A binder at this site faces mixed chemistry: acidic, basic, hydroxyl-bearing and greasy side chains lie close together on helices and loops. It must cover the nonpolar ones without leaving buried polar groups short of partners. The target is a C-GCAxxG-C-C family (seleno)protein from Methanobrevibacter, possibly one domain of it, and the binder is a 120-residue nanobody.

Target sequence: MGKIDSKQLTDKIQNYRDNGKSCSQSVLTGICTTVDCKLSEEELLSLGKGFSGGIGGTFDEGTCGALTGAIIALGLIYPNDPKMNVALSKQLLKFFQDEFTTLQCGKLTHNGEDKTICDPCCAFIGEKFAQLYNEL

Starting nanobody: QVQLQESGGGSVQAGGSLRLSCVASGSIVSNFLMDWYRQAPGKQRELVAGIFASGRTNYGDFVKGRFTISRDNAKNTVYLQMDSLKPEDTAVYYCAARDLSSRGPSDTYWGHGTQVTVSS

The predicted pose of the binder on its target:
């Protein structure tokens, strides 16, 4: 289990964002093409799609896609270790809440009117995922 | 509820600096997300800067390192230091406060705005 480079991961995630992918697609696919989740890029993009604009493009009470994308990735990385999956998910949640106060896409983006925080949220989750992954 | 009063606007030549202040009253805003927005005539309002309770800051892409948001919780006040000002920064600047922990629709409190005019 090799260590991953946080900057390399966050750069990959940003590249997906720059090419029009949602927060969840970008984080999920960026992580899972770095840590090999055994799924194709097409499958990963499909798995993340419903978490756009929080959930379903609503930009409302749905959780930030950066976080949901990482949670899906953890499920793919640790499919036979539910305790590890839950523990890392809790850590990512705490990191995110401590930094941004809310999980809600709508509150973070002013109901979709101001998405400037979205790329920072993706980068933050990528950084924290790499930190947690490397500590194992 | 929360009332916000901006100050520090004015006229300045390109390349100059201004420091905007936003004083909150009616409630303590130390746990709110505090933002600066701007709106030029005929344009949509756009985010300039925001500061979370954690201290994390967020900036509009056009800022490019020229502005700095900060807060002084003891004074219930948020600042925007604006350096290297350009004529395109001319706008009314608004302070906004959001209680990110509130339930339901987002409640945003707005100040009355302060004019910034940058001449070439």
């Amino acid at each position: 289990m090799g260590k991953i480079d946080s900057k390399q991961l966050t750069d990959k995630i940003q590249n997906y964002r720059d090419n029009g992918k949602s927060c969840s697609q970008s984080v999920l696919t960026g992580i899972c093409t770095t840590v090999d989740c055994k799924l194709s890029e097409e499958e990963l993009l499909s798995l993340g799609k419903g978490f756009s604009g929080g959930i379903g493009g609503t930009f409302d009470e749905g959780t930030c896609g950066a976080l949901t994308g990482a949670i899906i990735a953890l499920g793919l990385i640790y499919p036979n270790d539910p305790k590890m999956n839950v523990a890392l998910s809790k850590q990512l949640l705490k990191f995110f809440q401590d930094e941004f106060t809310t999980l809600q896409c709508g509150k973070l983006t002013h109901n979709g009117e101001d998405k400037t925080i979205c790329d920072p949220c993706c980068a933050f989750i990528g950084e924290k995922f790499a930190q947690l992954y490397n500590e194992l | 509820q929360v009332q916000l009063q901006e100050s520090g606007g004015g006229s300045v030549q390109a390349g100059g600096s201004l420091r905007l202040s936003c004083v909150a009253s009616g409630s303590i805003v130390s746990n709110f997300l505090m933002d600066w927005y701007r709106q030029a005539p005929g344009k949509q309002r756009e985010l300039v800067a925001g500061i979370f309770a954690s201290g994390r800051t967020n900036y509009g892409d056009f800022v490019k390192g020229r502005f700095t948001i900060s807060r002084d919780n003891a004074k219930n006040t948020v600042y925007l230091q604006m350096d290297s000002l350009k004529p395109e920064d001319t706008a009314v600047y608004y302070c906004a406060a959001r209680d990110l922990s509130s339930r339901g629709p987002s409640d945003t409190y707005w100040g009355h705005g302060t004019q910034v005019t940058v001449s070439s």

Structures and outcomes alike are computed, not measured, so every verdict on binding is a prediction drawn from a modeled interface. Numbering runs sequentially along each chain, not by an antibody scheme. Each variant is compared with the parent sequence, the best design up to that point, and all mutations are in the nanobody.

## Variant 1: S54G

Ser54, in CDR2, rests against the target's Glu99 and hydrogen-bonds to its backbone. With glycine here, computed binding is essentially unchanged, and the parent sequence stays.

Gly54 bonds to Glu99 backbone to backbone, binder residues Gly55 and Arg56 add backbone bonds to it, and Arg56 reaches the target's Phe124. These gains may be offset by losses: Arg56's salt bridge to Glu99, and hydrogen bonds from binder Tyr37 and Ser102 to target Asp114 and Lys107, respectively.

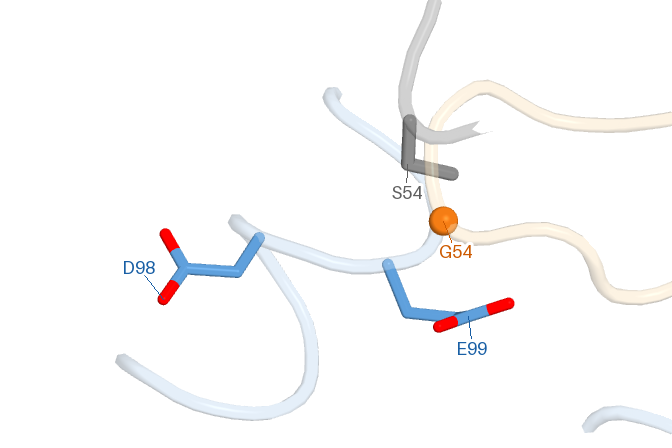
S54G beside Asp98 and Glu99, with the old side chain gray, the new one orange and target residues blue. These views use one predicted model apiece and draw its polar contacts as dashes; the description keeps to bonds found in a majority of the models.

## Variant 2: R98K

Arg98, in CDR3, hydrogen-bonds to the backbone of the target's Lys107 and lies against its His110. The predicted effect of lysine is neutral, and it is not adopted.

Lys98 only grazes His110, so arginine's particular contacts seem dispensable when a long, positively charged side chain remains.

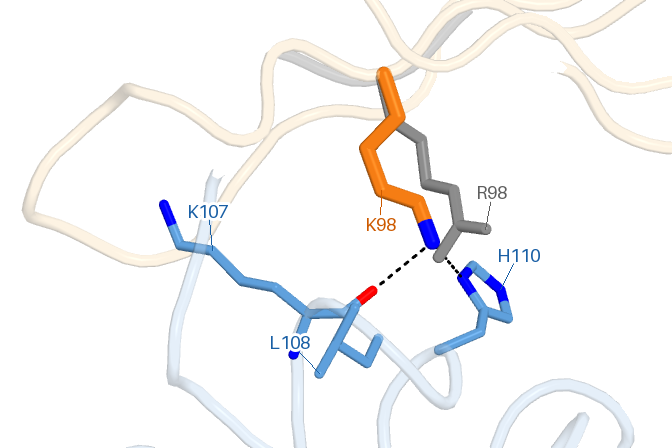
R98K near the target's Lys107, Leu108 and His110.

## Variant 3: L100W

Leu100, in CDR3, sits against the target's Thr101, Thr102 and Lys107. The tryptophan variant is expected to be a far weaker binder and is dropped.

No reliable binding pose emerges. The rigid indole is probably too large for the space leucine fills.

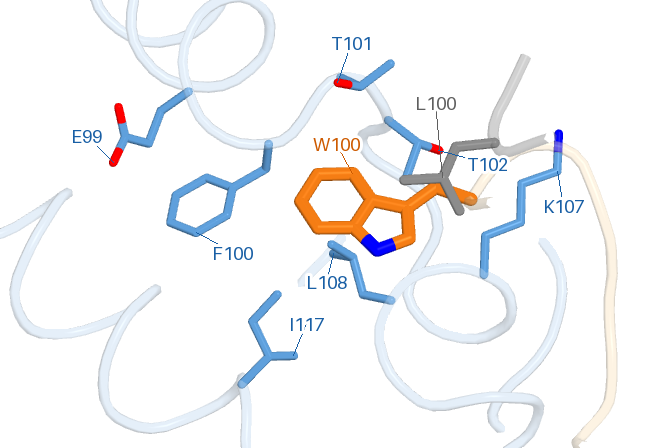
L100W among target residues including Phe100, Thr101, Thr102 and Lys107.

## Variant 4: R98S

Serine now replaces the arginine that touches the target's Lys107 and His110. Computed binding goes down sharply, so Arg98 remains.

The complex cannot be modeled with confidence. Since lysine is tolerated, the likely problem is lost length, lost charge or both.

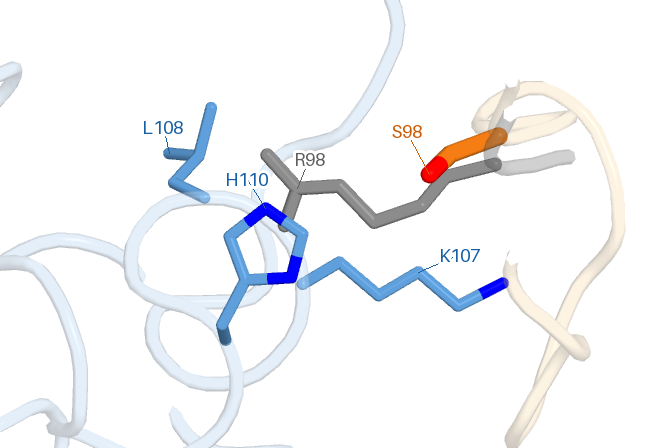
R98S with the target's Lys107, Leu108 and His110.

## Variant 5: A53S

Ala53, in CDR2, just brushes the target's Thr101. Serine makes no appreciable difference to predicted binding and is not kept.

Its contact is equally faint, and the added hydroxyl apparently finds no target partner.

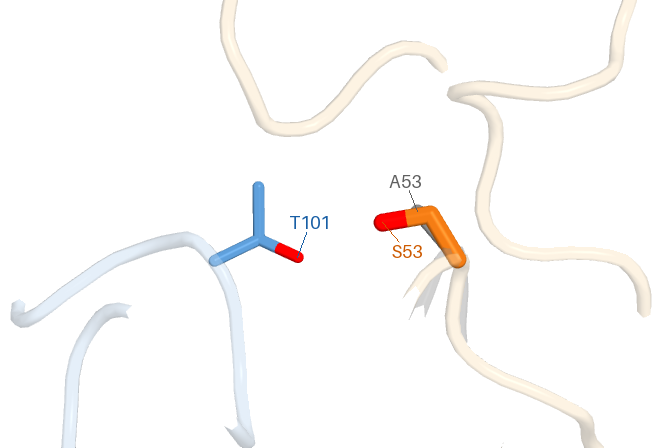
A53S next to the target's Thr101.

## Variant 6: R56T/R103P/S106A

Arg56, in CDR2, lies against the target's Glu99 and Phe100 and forms a salt bridge with the former. In CDR3, Arg103 has no lasting target contact, and Ser106 skims Lys107. Together the mutations have a negative predicted effect and are discarded.

Thr56 touches and hydrogen-bonds to Glu99 but gives up the salt bridge and Phe100. Pro103 and Ala106 hardly meet Lys107, and binder Ser102 loses a hydrogen bond to it. Proline may constrain CDR3 unfavorably, though no single mutation can be blamed.

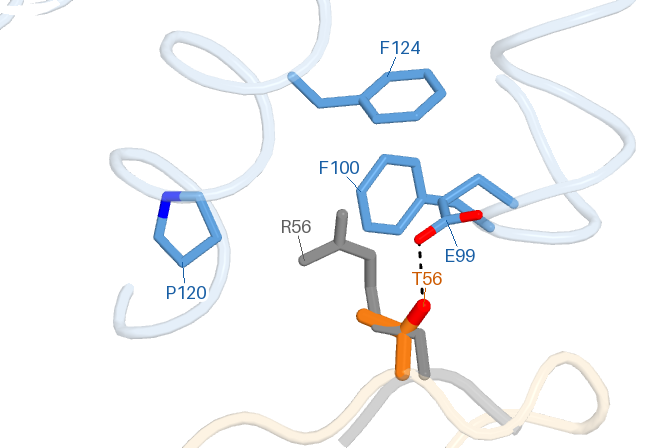
R56T near the target's Glu99, Phe100, Pro120 and Phe124.

## Variant 7: S54G/R56T/S106A

This combination alters Ser54 and Arg56, both in contact with the target's Glu99, and Ser106 at the fringe of Lys107. Computed binding goes up, and the variant becomes the parent sequence.

Gly54 bonds to the Glu99 backbone. Thr56 hydrogen-bonds to Glu99 through both backbone and side chain while resting on it and Phe100. Ala106 has no persistent contact, and the Tyr37 and Ser102 bonds lost in variant 1 disappear again.

Glycine and threonine plausibly let CDR2 settle closely around Glu99. Credit belongs to the set, however: S54G alone is neutral, and the other two also appear in the unfavorable variant 6.

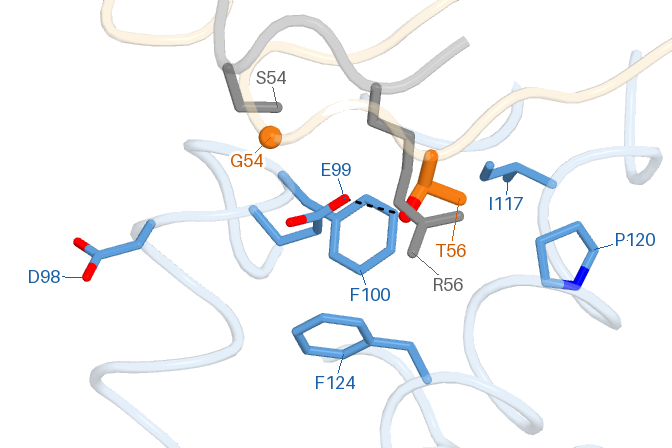
R56T and S54G with target residues including Asp98, Glu99 and Phe100.

## Variant 8: Y59G/S102T/R103N

Tyr59, in CDR2, grazes the target's Thr116. In CDR3, Ser102 bonds through its backbone to the target's Lys107, which Arg103 now lightly touches. This variant is expected to be a weaker binder and is set aside.

The new residues keep those contacts, and binder Asn31 gains a backbone bond to target Thr101. In the framework, though, Tyr37 loses a hydrogen bond it makes to target His110 in the parent sequence, and Leu47 leaves target Asp114. The nanobody may sit differently, but the responsible mutation is not isolated.

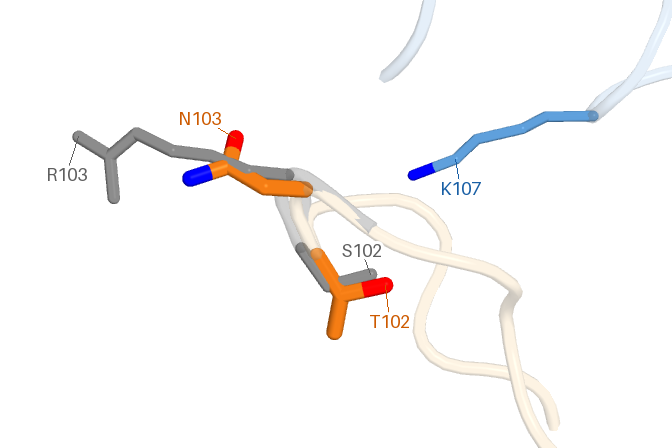
S102T and R103N beside the target's Lys107.

## Variant 9: G54H

Gly54 pairs its backbone with that of the target's Glu99. The predicted effect of histidine is strongly negative, and glycine stays.

The model finds no trustworthy pose. Serine and glycine both fit here, which suggests that an imidazole ring crowds this close approach.

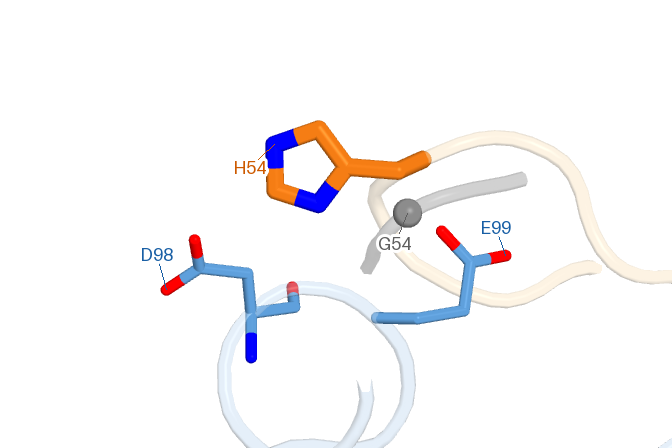
G54H near the target's Asp98 and Glu99.

## Variant 10: T57Y

Thr57, in CDR2, has only glancing contact with the target's Ile117 and Pro120. Computed binding goes down with tyrosine, which is not carried forward.

Tyr57 touches the same pair just as lightly, so the contacts do not explain the decline.

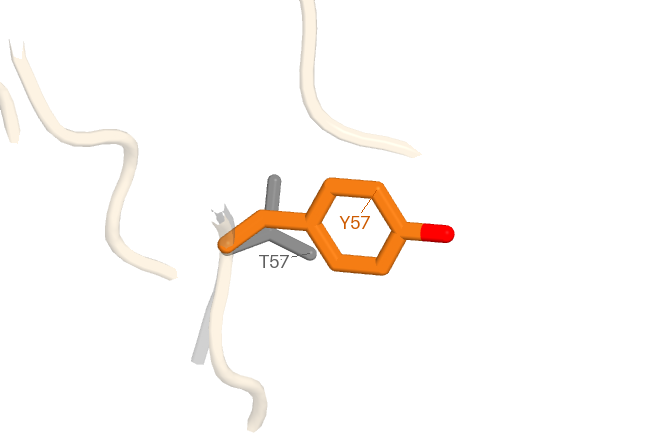
T57Y, with no target residue close enough to be drawn.

## Variant 11: N31D

Asn31, in CDR1, scarcely reaches the target's Thr101. Predicted binding holds level with aspartate, leaving the parent sequence in place.

Asp31 is equally peripheral, probably too far out for its charge to matter.

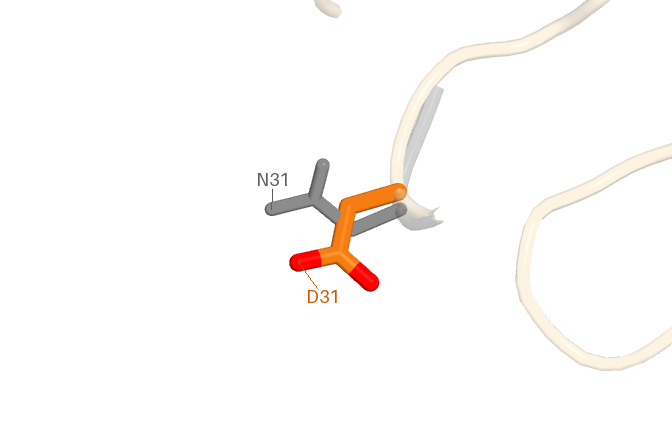
N31D, with no target residue near enough to appear.

## Variant 12: R98P

In the current parent sequence, Arg98 lies against the target's His110 and hydrogen-bonds to it. Proline is expected to give a weaker binder and is rejected.

Pro98 holds no stable contact with the target. Like serine, it lacks the reach and charge that arginine and lysine share, which may explain both declines.

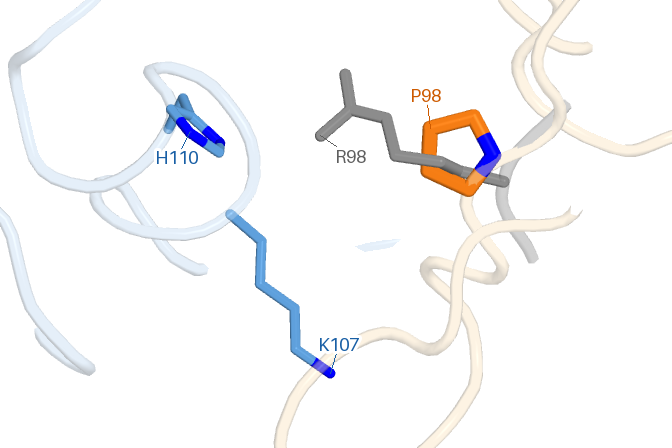
R98P with the target's Lys107 and His110.

## Variant 13: N58M/L100S/R103Q

Asn58, in CDR2, hydrogen-bonds to the target's Thr116 and rests on it and Ile117. Leu100 covers the target's Thr101 and Thr102, while Arg103 brushes Lys107. Computed binding goes down steeply, and none of the mutations is kept.

No dependable pose remains. Methionine cannot reproduce the amide's hydrogen bonding, and serine removes most of leucine's nonpolar surface. Either could matter, and R103Q cannot be excluded.

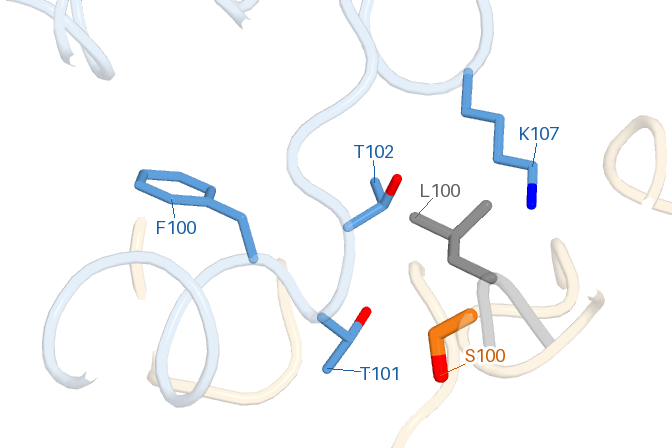
L100S near the target's Phe100, Thr101, Thr102 and Lys107.

## Variant 14: F52W

Phe52, in CDR2, lies on a hydrophobic patch formed by the target's Phe100, Leu108 and Ile117. Tryptophan has a positive predicted effect, making this the new parent sequence.

Trp52 meets the same residues, and its larger ring probably covers them more fully. Nearby, binder Ala53 gains a backbone-to-backbone bond with target Glu99. In CDR3, Leu100 regains contact with target Lys107, and Arg103 bonds to that lysine through its backbone.

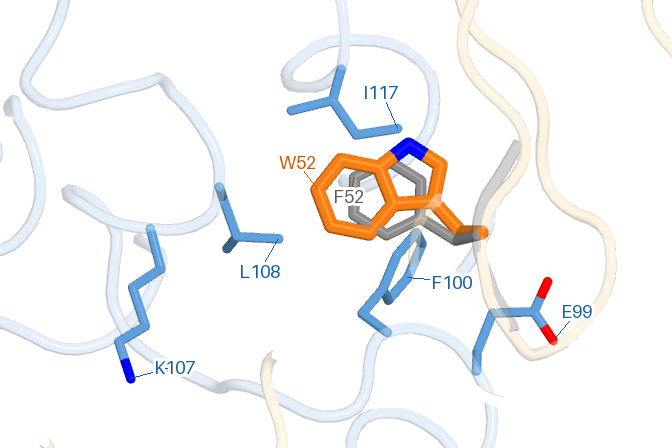
F52W among target residues including Phe100, Leu108 and Ile117.

## Variant 15: S102A

Ser102 uses its backbone to hydrogen-bond to the target's Lys107. With alanine, computed binding stays about level, and the parent sequence is retained.

Ala102 preserves that bond, which needs no hydroxyl. Binder Arg103 loses its own backbone bond to Lys107, at little apparent cost.

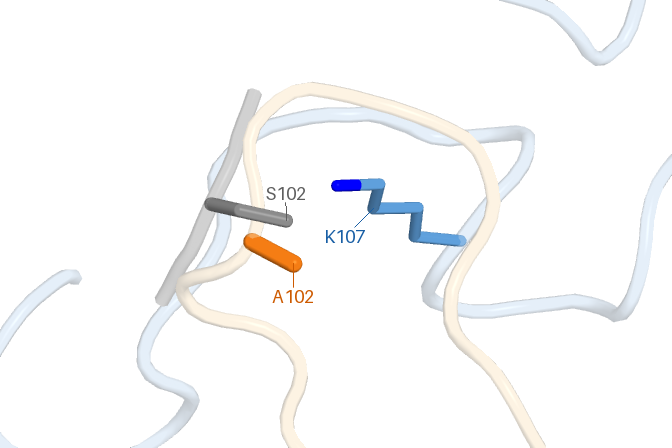
S102A beside the target's Lys107.

## The final design and the target's preferences

The best design is variant 14, carrying F52W/S54G/R56T/S106A. It is expected to be a much stronger binder than the starting nanobody, and its interface is modeled with confidence.

Final sequence: QVQLQESGGGSVQAGGSLRLSCVASGSIVSNFLMDWYRQAPGKQRELVAGIWAGGTTNYGDFVKGRFTISRDNAKNTVYLQMDSLKPEDTAVYYCAARDLSSRGPADTYWGHGTQVTVSS

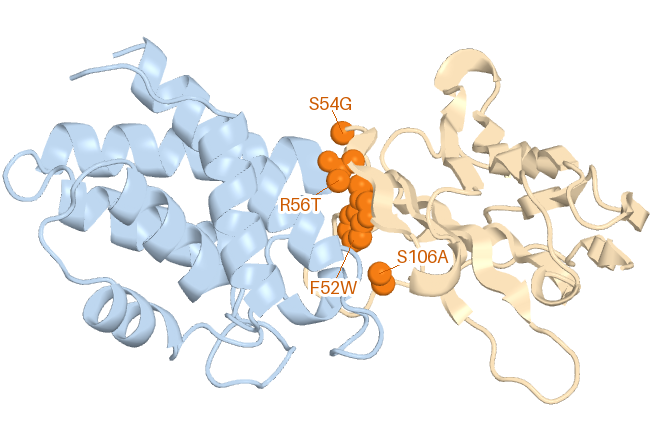
The final complex, with the target pale blue, the binder pale orange and side chains that differ from the start as orange spheres.

The predictions favor a large aromatic at binder position 52, over the target's Phe100, Leu108 and Ile117. They also favor a compact CDR2 whose backbone, from 53 to 56, hydrogen-bonds to target Glu99. Gly54 with Thr56 suits this arrangement, without needing a salt bridge.

In CDR3, the preference is for a long, basic side chain at 98, near target His110, and leucine at 100, against Thr101, Thr102 and Lys107. Binder residues 102 to 104 hold Lys107 through their backbones. Binder Asn58, Tyr37 and Leu47 complete the interface at target Thr116, His110 and Asp114, respectively, though none is tested alone.

The predictions argue against histidine at 54, tyrosine at 57, serine or proline at 98, and tryptophan at 100. Small substitutions at 31, 53 and 102 change little. Added bulk is favored only where it meets the target's hydrophobic patch.